# Reshaping an antibody Fv against a DUF493 protein

The target was a DUF493 domain-containing protein from Campylobacterota, possibly a single domain of the full protein. Its site combined two helical stretches with neighbouring loops and part of a strand.

Target sequence: MKELKDFDQKVKIEYPTIWRYKVIGENAKKTREAIESVTNRPTTITFSKQSNRGKYQSFNADIMVHSEEERENIYQELKAHKDVKMVL

Starting Fv: VH: QVQLVQSGAEVKKPGSSVKVSCKASGGTFKKFNIHWVRQAPGQGLEWMGIIKIPLGITYYNQRFKGRVTITADESTSTAYMELSSLRSEDTAVYYCARTDVSPGRIYAPDVWGQGTLVTVSS VL: DIVMTQTPLSLSVTPGQPASISCRSSQSLQYSEDYSSLHWYLQKPGQSPQLLIYEASKRFSGVPDRFSGSGSGTDFTLKISRVEAEDVGVYYCMQTLHYPYTFGQGTKLEIK

Predicted starting complex, target first:
Amino acid sequence: MKELKDFDQKVKIEYPTIWRYKVIGENAKKTREAIESVTNRPTTITFSKQSNRGKYQSFNADIMVHSEEERENIYQELKAHKDVKMVL
Amino acid sequence: QVQLVQSGAEVKKPGSSVKVSCKASGGTFKKFNIHWVRQAPGQGLEWMGIIKIPLGITYYNQRFKGRVTITADESTSTAYMELSSLRSEDTAVYYCARTDVSPGRIYAPDVWGQGTLVTVSS
Amino acid sequence: DIVMTQTPLSLSVTPGQPASISCRSSQSLQYSEDYSSLHWYLQKPGQSPQLLIYEASKRFSGVPDRFSGSGSGTDFTLKISRVEAEDVGVYYCMQTLHYPYTFGQGTKLEIK
Repeated sequence: MKELKDFDQKVKIEYPTIWRYKVIGENAKKTREAIESVTNRPTTITFSKQSNRGKYQSFNADIMVHSEEERENIYQELKAHKDVKMVL
Repeated sequence: QVQLVQSGAEVKKPGSSVKVSCKASGGTFKKFNIHWVRQAPGQGLEWMGIIKIPLGITYYNQRFKGRVTITADESTSTAYMELSSLRSEDTAVYYCARTDVSPGRIYAPDVWGQGTLVTVSS
Repeated sequence: DIVMTQTPLSLSVTPGQPASISCRSSQSLQYSEDYSSLHWYLQKPGQSPQLLIYEASKRFSGVPDRFSGSGSGTDFTLKISRVEAEDVGVYYCMQTLHYPYTFGQGTKLEIK
């Protein structure tokens, strides 16, 4: 399982690989639905955390990606979704 | 219950453009991804691109080198595909097809339009 | 691009007999242990394609149970246990794993 920040230096990413997106939203149901709508295929989604005040919900979306282009497209689509506040 | 109804057949000259419409009835248009697929006479199916309507994001088959533009109008529940710089090789039936992005839905294009014949001739 | 290769390209079958169509992809279509982004369509003469099987093995609503799909990774099979006259047409496999999405060349099924 890999994240972009883990390889930002000079590490070459080999594809295909499972990439973990950390997706943050205010509504748990809508955030899960946003992840599912982006990939348009079954996606492993696990609850990660909520904020100390419970305002934000964090989910891990583990998605097999087949290229750097696909990895970046999914990031941008998650980030663009109205029910997603942040993607890490 | 969901139906996709496409615009009628067209005859075009080389070098011109064509814009095919795909009107959805039933379902929730805002939750559709609309694919465009073409089929030249006696040939197989060729995927042209997709619009993800909830996101307003499009992806194109690079084989068309920027000649394809896919758009949608939510107010009329209609998707469009425009193909420019037409050649005789673009003579084909053009289909729209949808994937519903709602949770628990099928992840393959499951509803298809009736097809639109575009003939490119001098 | 993921190349999808179907065999045979043409198939002539006596009514009531089985038929089998192969689809091979140039790359694995396995997304997870339980999911392959491989779908089967039938295009009857003069009609739009219609979904038969999705995710390699799941039968679409209204599709008779004589149709079944199997396979994983790069090798997939569509089987018709007893061919009927209404099964005539061209069968396509389609991958939806990586852009551009691609189809096999098609397998024409005829009754002899």

Numbering runs sequentially along each chain. At the outset, heavy-chain K52, L55, I57 and Y59 surrounded target E77, with K52 supplying a salt bridge and Y59 a hydrogen bond. The third heavy-chain loop lay against target E33, S37 and N40 to P42, while the light chain met target R41, P42, M64 and H66.

All structures and effects on binding described here came from computation and interface scoring, not from experiment. Each step applied one or more swaps to the incumbent, the best design up to that point.

## Heavy-chain L to S at position 55; light-chain E to V at position 55

These swaps finished about level with the incumbent by the score and were not kept. Serine retained leucine's contact with target E77 but lost H81, and valine gave up a glancing contact with target P42. Gains elsewhere, including a salt bridge from heavy-chain K31 to target E33, may have compensated.

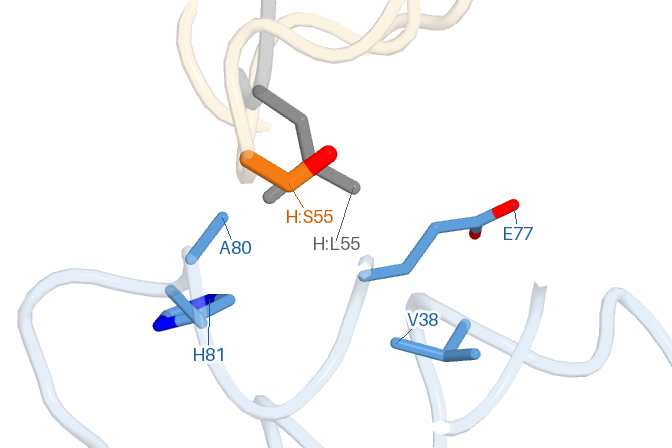
Heavy-chain L to S at position 55 near target V38, E77, A80 and H81, with the old side chain gray, the new orange and target residues blue. Dashes in these pictures mark polar contacts in a single prediction; the text counts only contacts that most of the models share.

## Light-chain L to T at position 97

The threonine variant outperformed the incumbent in silico and replaced it. Like leucine, threonine rested against target H66, which light-chain Y31 now also reached. A small polar side chain may suit that histidine, but the contacts did not fully explain the gain, since hydrogen bonds to target R41 and V38 disappeared.

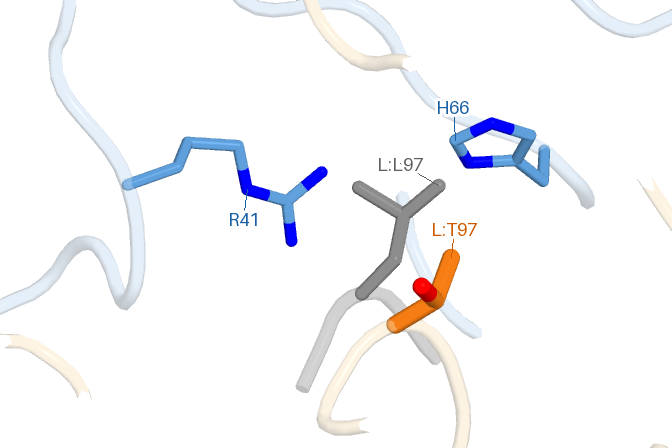
Light-chain L to T at position 97 beside target R41 and H66.

## Light-chain Q to E at position 30 and Y to L at position 31

This pair was superior by the score and was carried forward. Glutamine had only grazed target M64 and H66, while tyrosine had lain against R41 and H66. Both new residues made backbone hydrogen bonds to target H66, and leucine met N40 and R41. The smaller side chain may have let the loop settle, although heavy-chain Y107 and R105 lost contacts.

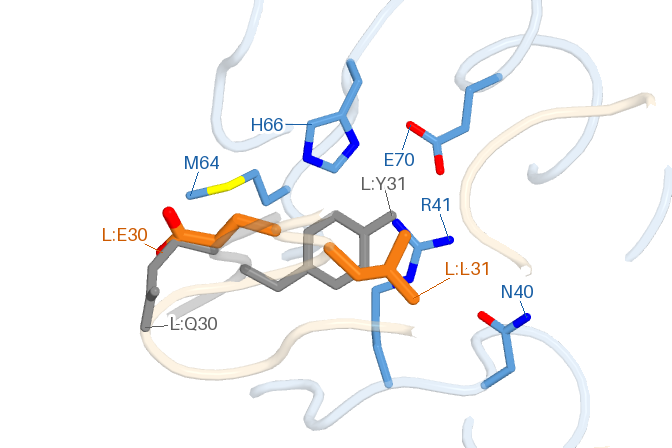
Light-chain Q to E at position 30 and Y to L at position 31 near target N40, R41, M64 and H66.

## Heavy-chain Y to K at position 107; light-chain S to I at position 32

The double swap underperformed severely in silico and was discarded. Tyrosine had contacted target N40, and serine had skimmed R41, P42 and M64. The variant could not be placed reliably on the target, so the loss of the ring and the added bulk at position 32 both remained possible causes.

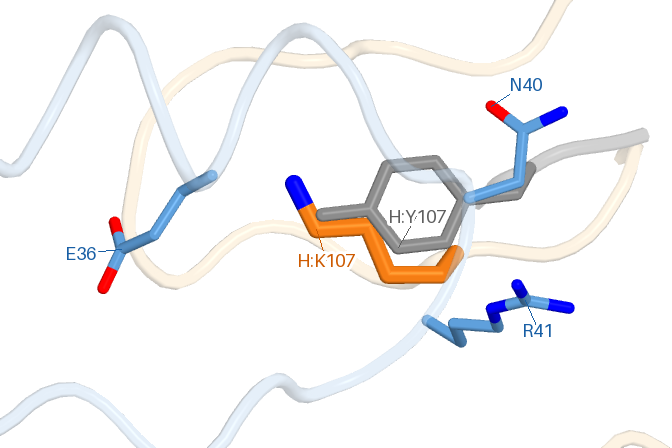
Heavy-chain Y to K at position 107 near target E36, N40 and R41.

## Heavy-chain I to P at position 53, P to W at position 54 and R to G at position 105

By the score, this combination was far inferior, and the incumbent stayed. None of the old residues had held a steady contact. Tryptophan now met target V38 and T39, and the glycine backbone hydrogen-bonded to N40, but the Fv adopted a different pose. The new contacts apparently did not make up for leaving the earlier arrangement.

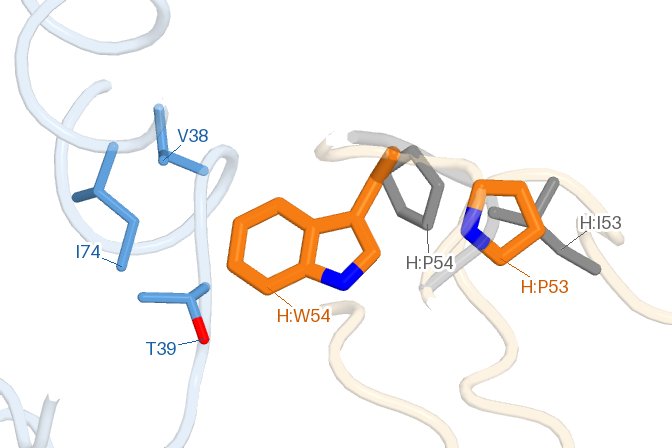
Heavy-chain I to P at position 53 and P to W at position 54 near target V38, T39 and I74, with the old binder overlaid on the new pose.

## Heavy-chain K to N at position 52 and Y to T at position 59

The two swaps underperformed by a wide margin in silico and were dropped. Lysine had formed the salt bridge to target E77, while tyrosine had hydrogen-bonded to it and leaned on N73. No dependable pose emerged, plausibly because the shorter, neutral replacements could not satisfy the carboxylate.

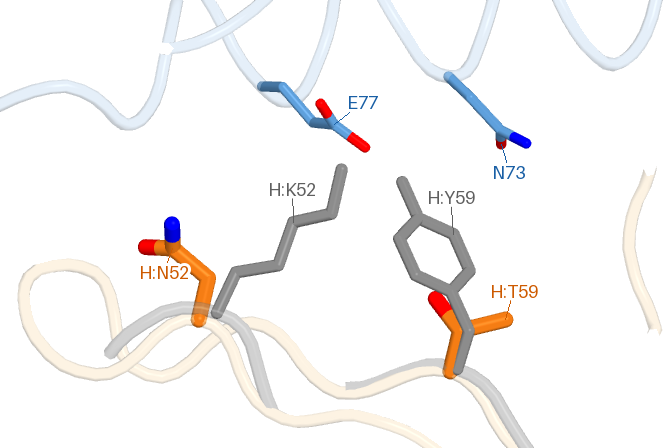
Heavy-chain K to N at position 52 and Y to T at position 59, overlaid on the earlier pose near target N73 and E77.

## Light-chain T to G at position 96

Glycine roughly matched the incumbent in silico and was not adopted. Neither residue made lasting contact with the target, consistent with a side chain that contributed little to recognition.

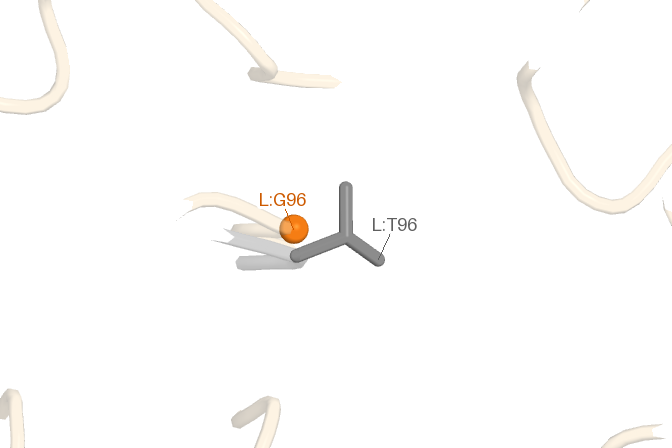
Light-chain T to G at position 96, with no target residue near enough to show.

## Heavy-chain K to D at position 31; light-chain E to Q at position 30 and L to Y at position 31

This step proved greatly inferior by the score and was rejected. Restoring the original light-chain pair removed both backbone hydrogen bonds to target H66, and tyrosine lay against R41 and P42 in a shifted pose. Heavy-chain position 31 had no steady contact in either form, though its charge reversal could have contributed.

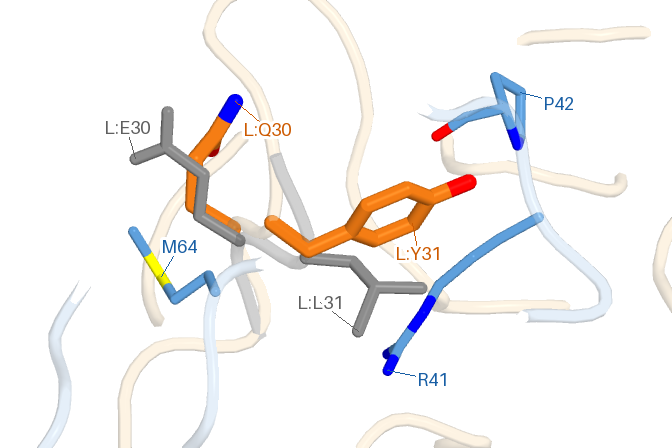
Light-chain E to Q at position 30 and L to Y at position 31 near target R41, P42 and M64, with the old binder overlaid on the new pose.

## Heavy-chain V to H at position 101 and Y to L at position 107; light-chain L to Y at position 31

In silico, the trio underperformed heavily, leaving the incumbent in place. Histidine kept valine's contact with target S37 and added a hydrogen bond to its backbone, while heavy-chain L107 still met target N40. Light-chain Y31 touched target R41 and M64 but lacked leucine's backbone bond to H66, one possible source of the decline.

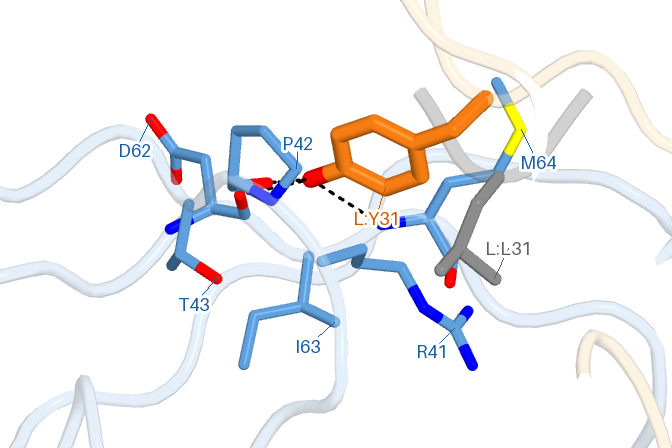
Light-chain L to Y at position 31 near target R41, P42 and M64, with the old binder overlaid on the new pose.

## Heavy-chain I to R at position 57

Arginine was far inferior by the score and was set aside. Isoleucine had rested against target E77, and its replacement left no trustworthy pose. Although arginine complements glutamate in charge, heavy-chain K52 already paired with E77, so a second long cation may have crowded the site.

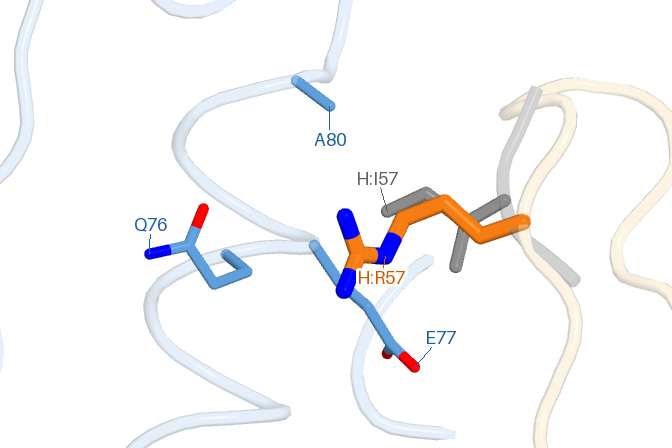
Heavy-chain I to R at position 57 near target Q76, E77 and A80.

## Heavy-chain K to R at position 52 and Y to T at position 59

This pair underperformed sharply in silico and was not retained. The old residues had both engaged target E77, and without them the Fv had no reliable placement. Keeping a positive charge at position 52 was therefore insufficient, whether because arginine fitted poorly or because the tyrosine was missed.

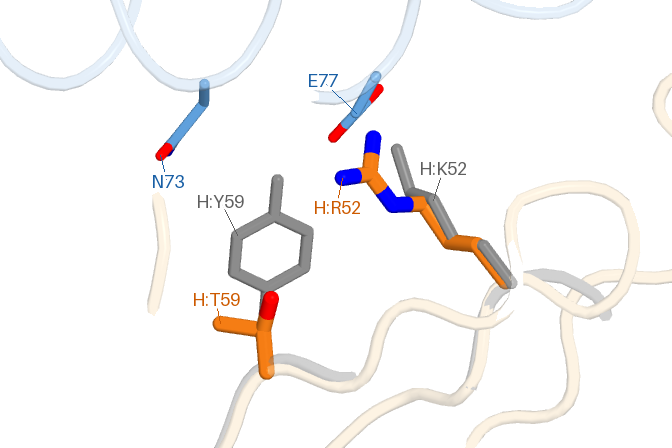
Heavy-chain K to R at position 52 and Y to T at position 59, overlaid on the earlier pose near target N73 and E77.

## Heavy-chain K to A at position 30, K to H at position 52 and V to I at position 101

The result was much inferior by the score, and the incumbent stood. Heavy-chain K30 had brushed target K82, and V101 had contacted target S37. With no credible pose to inspect, the likeliest cause was the swap at position 52, since histidine is shorter than lysine and usually too weakly charged to pair with target E77.

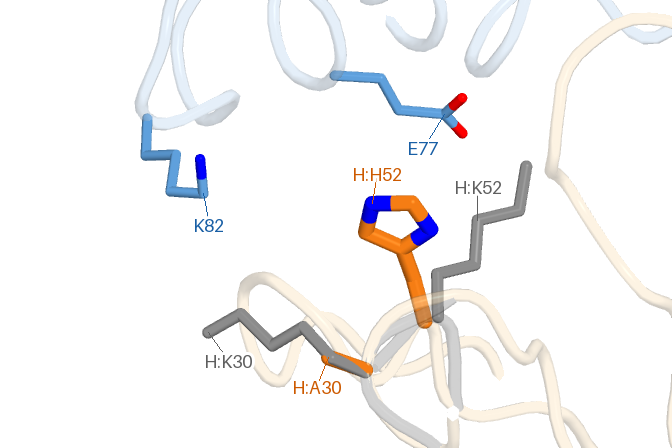
Heavy-chain K to A at position 30 and K to H at position 52, overlaid on the earlier pose near target E77 and K82.

## Heavy-chain K to S at position 30 and P to L at position 54; light-chain L to F at position 31

These swaps underperformed in silico and went no further. Serine lost a faint contact with target K82, and heavy-chain L54 only just reached target S37 and H81. Phenylalanine lay against target R41 and H66 without the backbone hydrogen bond, a loss that may have outweighed new bonds to T39 and N40.

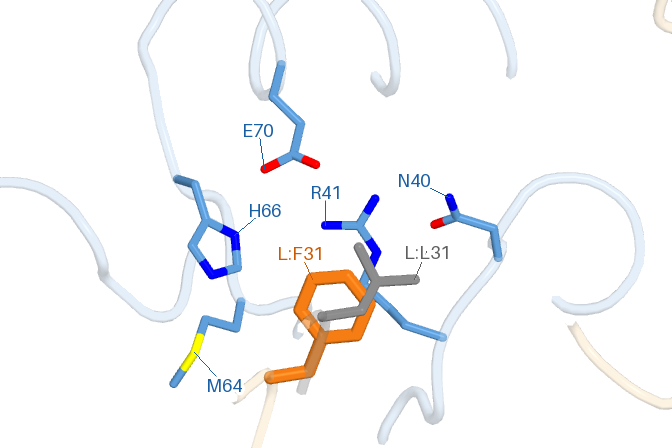
Light-chain L to F at position 31 near target N40, R41, M64 and H66.

## Heavy-chain K to N at position 52

Alone, the asparagine swap was drastically inferior by the score and was rejected. It removed the charge that had paired with target E77, and no secure pose remained even with heavy-chain Y59 present. This isolated the lysine as a mainstay of the predicted binding.

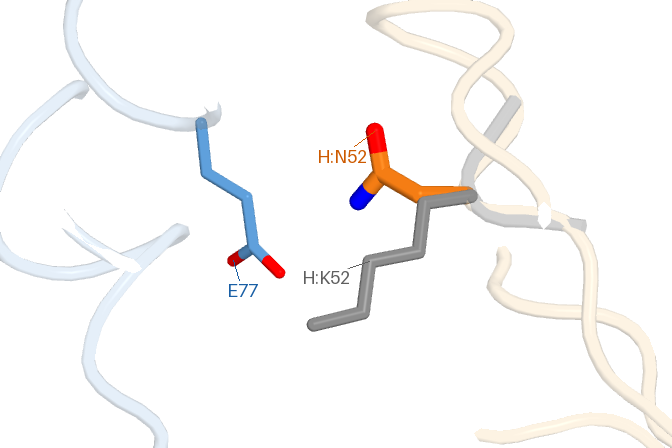
Heavy-chain K to N at position 52, overlaid on the earlier pose beside target E77.

## Light-chain E to Q at position 30, L to H at position 31 and Y to E at position 99

The variant was inferior by the score, so the incumbent remained. Glutamine preserved position 30's backbone bond to target H66, whereas histidine lost position 31's and hydrogen-bonded to R41 instead. Where tyrosine had grazed target N73, glutamate brought a negative charge close to E77, probably causing repulsion.

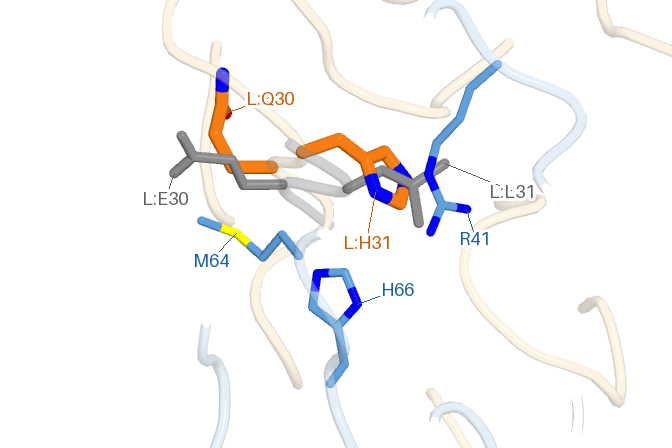
Light-chain E to Q at position 30 and L to H at position 31 near target R41, M64 and H66, with the old binder overlaid on the new pose.

## Heavy-chain V to W at position 101

Tryptophan underperformed valine in silico and was not kept. It extended the contact from target S37 to N40, but light-chain L31 lost its backbone bond to target H66. The large ring may have nudged the Fv enough to disturb the other chain's fit.

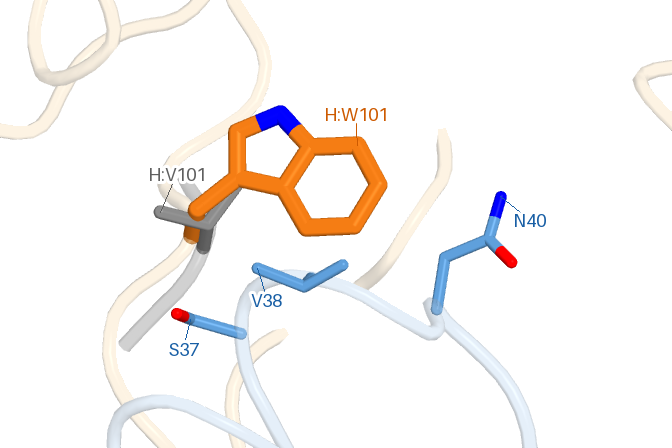
Heavy-chain V to W at position 101 near target S37, V38 and N40.

## Heavy-chain I to P at position 53 and P to W at position 54; light-chain E to P at position 33

Together these swaps outperformed the incumbent in silico and were adopted. Position 53 still made no steady contact, but tryptophan now spanned target S37, V38 and H81, a patch suited to a broad ring. Light-chain P33 firmed up a marginal contact with target M64, and new hydrogen bonds reached S37 and P42. The same heavy-chain pair had fared badly alongside G105, suggesting that its value depended on the accompanying swap.

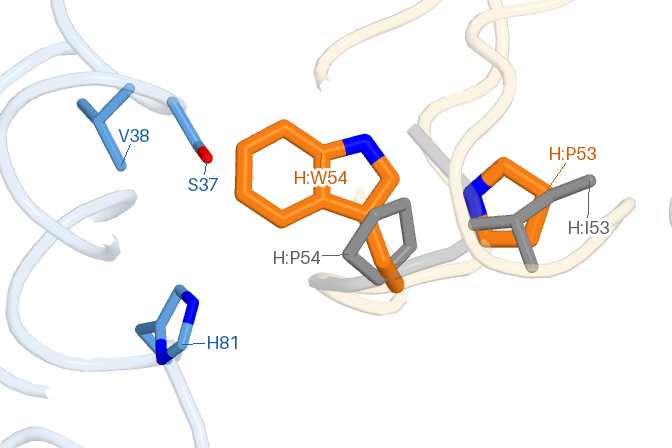
Heavy-chain I to P at position 53 and P to W at position 54 near target S37, V38 and H81.

## Heavy-chain Y to R at position 107; light-chain D to G at position 34 and T to G at position 96

This set was superior by the score and became the incumbent. Tyrosine had met only target N40, whereas arginine stretched along N40, R41 and P42, perhaps helped by its flexibility. Neither light-chain position held a steady contact before or after, though the glycines may have relaxed their loops. Added packing against target V38, P42 and H66 apparently offset the loss of light-chain L31's backbone bond.

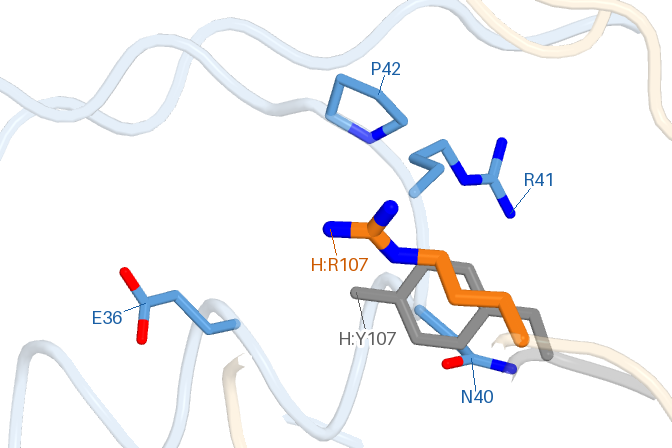
Heavy-chain Y to R at position 107 near target E36, N40, R41 and P42.

## The resulting design

That last variant was the best overall, far superior to the starting Fv by the score, and its interface was predicted with confidence. It carried heavy-chain P53, W54 and R107, with light-chain E30, L31, P33, G34, G96 and T97.

Final Fv: VH: QVQLVQSGAEVKKPGSSVKVSCKASGGTFKKFNIHWVRQAPGQGLEWMGIIKPWLGITYYNQRFKGRVTITADESTSTAYMELSSLRSEDTAVYYCARTDVSPGRIRAPDVWGQGTLVTVSS VL: DIVMTQTPLSLSVTPGQPASISCRSSQSLELSPGYSSLHWYLQKPGQSPQLLIYEASKRFSGVPDRFSGSGSGTDFTLKISRVEAEDVGVYYCMQGTHYPYTFGQGTKLEIK

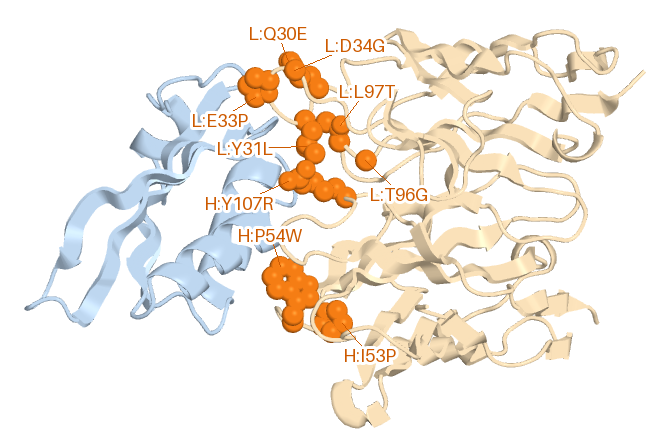
The whole final complex, with the target pale blue, the binder pale orange and side chains changed from the start as orange spheres.

## What the target wanted from a binder

Above all, the predictions favored an intact cluster around target E77: lysine at heavy-chain position 52 for the salt bridge, isoleucine at 57 for nonpolar packing, and tyrosine at 59 for the hydrogen bond. Single swaps supported the first two, while the tyrosine was only ever changed together with the lysine.

Elsewhere on the heavy chain, they favored a broad ring at position 54 against target S37, V38 and H81, a compact valine at 101 on S37, and arginine at 107 along N40 to P42. On the light chain, they favored glutamate at 30 and threonine at 97 beside target H66, leucine at 31 against R41, and proline at 33 on M64. Apart from the valine and threonine, these preferences rested on combined swaps.

The predictions argued against replacing heavy-chain K52, or placing arginine at heavy-chain position 57 or tryptophan at 101. More tentatively, they disfavored an acid at light-chain position 99, near target E77, and an aromatic ring at light-chain position 31. Extra contacts did not improve predicted binding when the established pose was lost.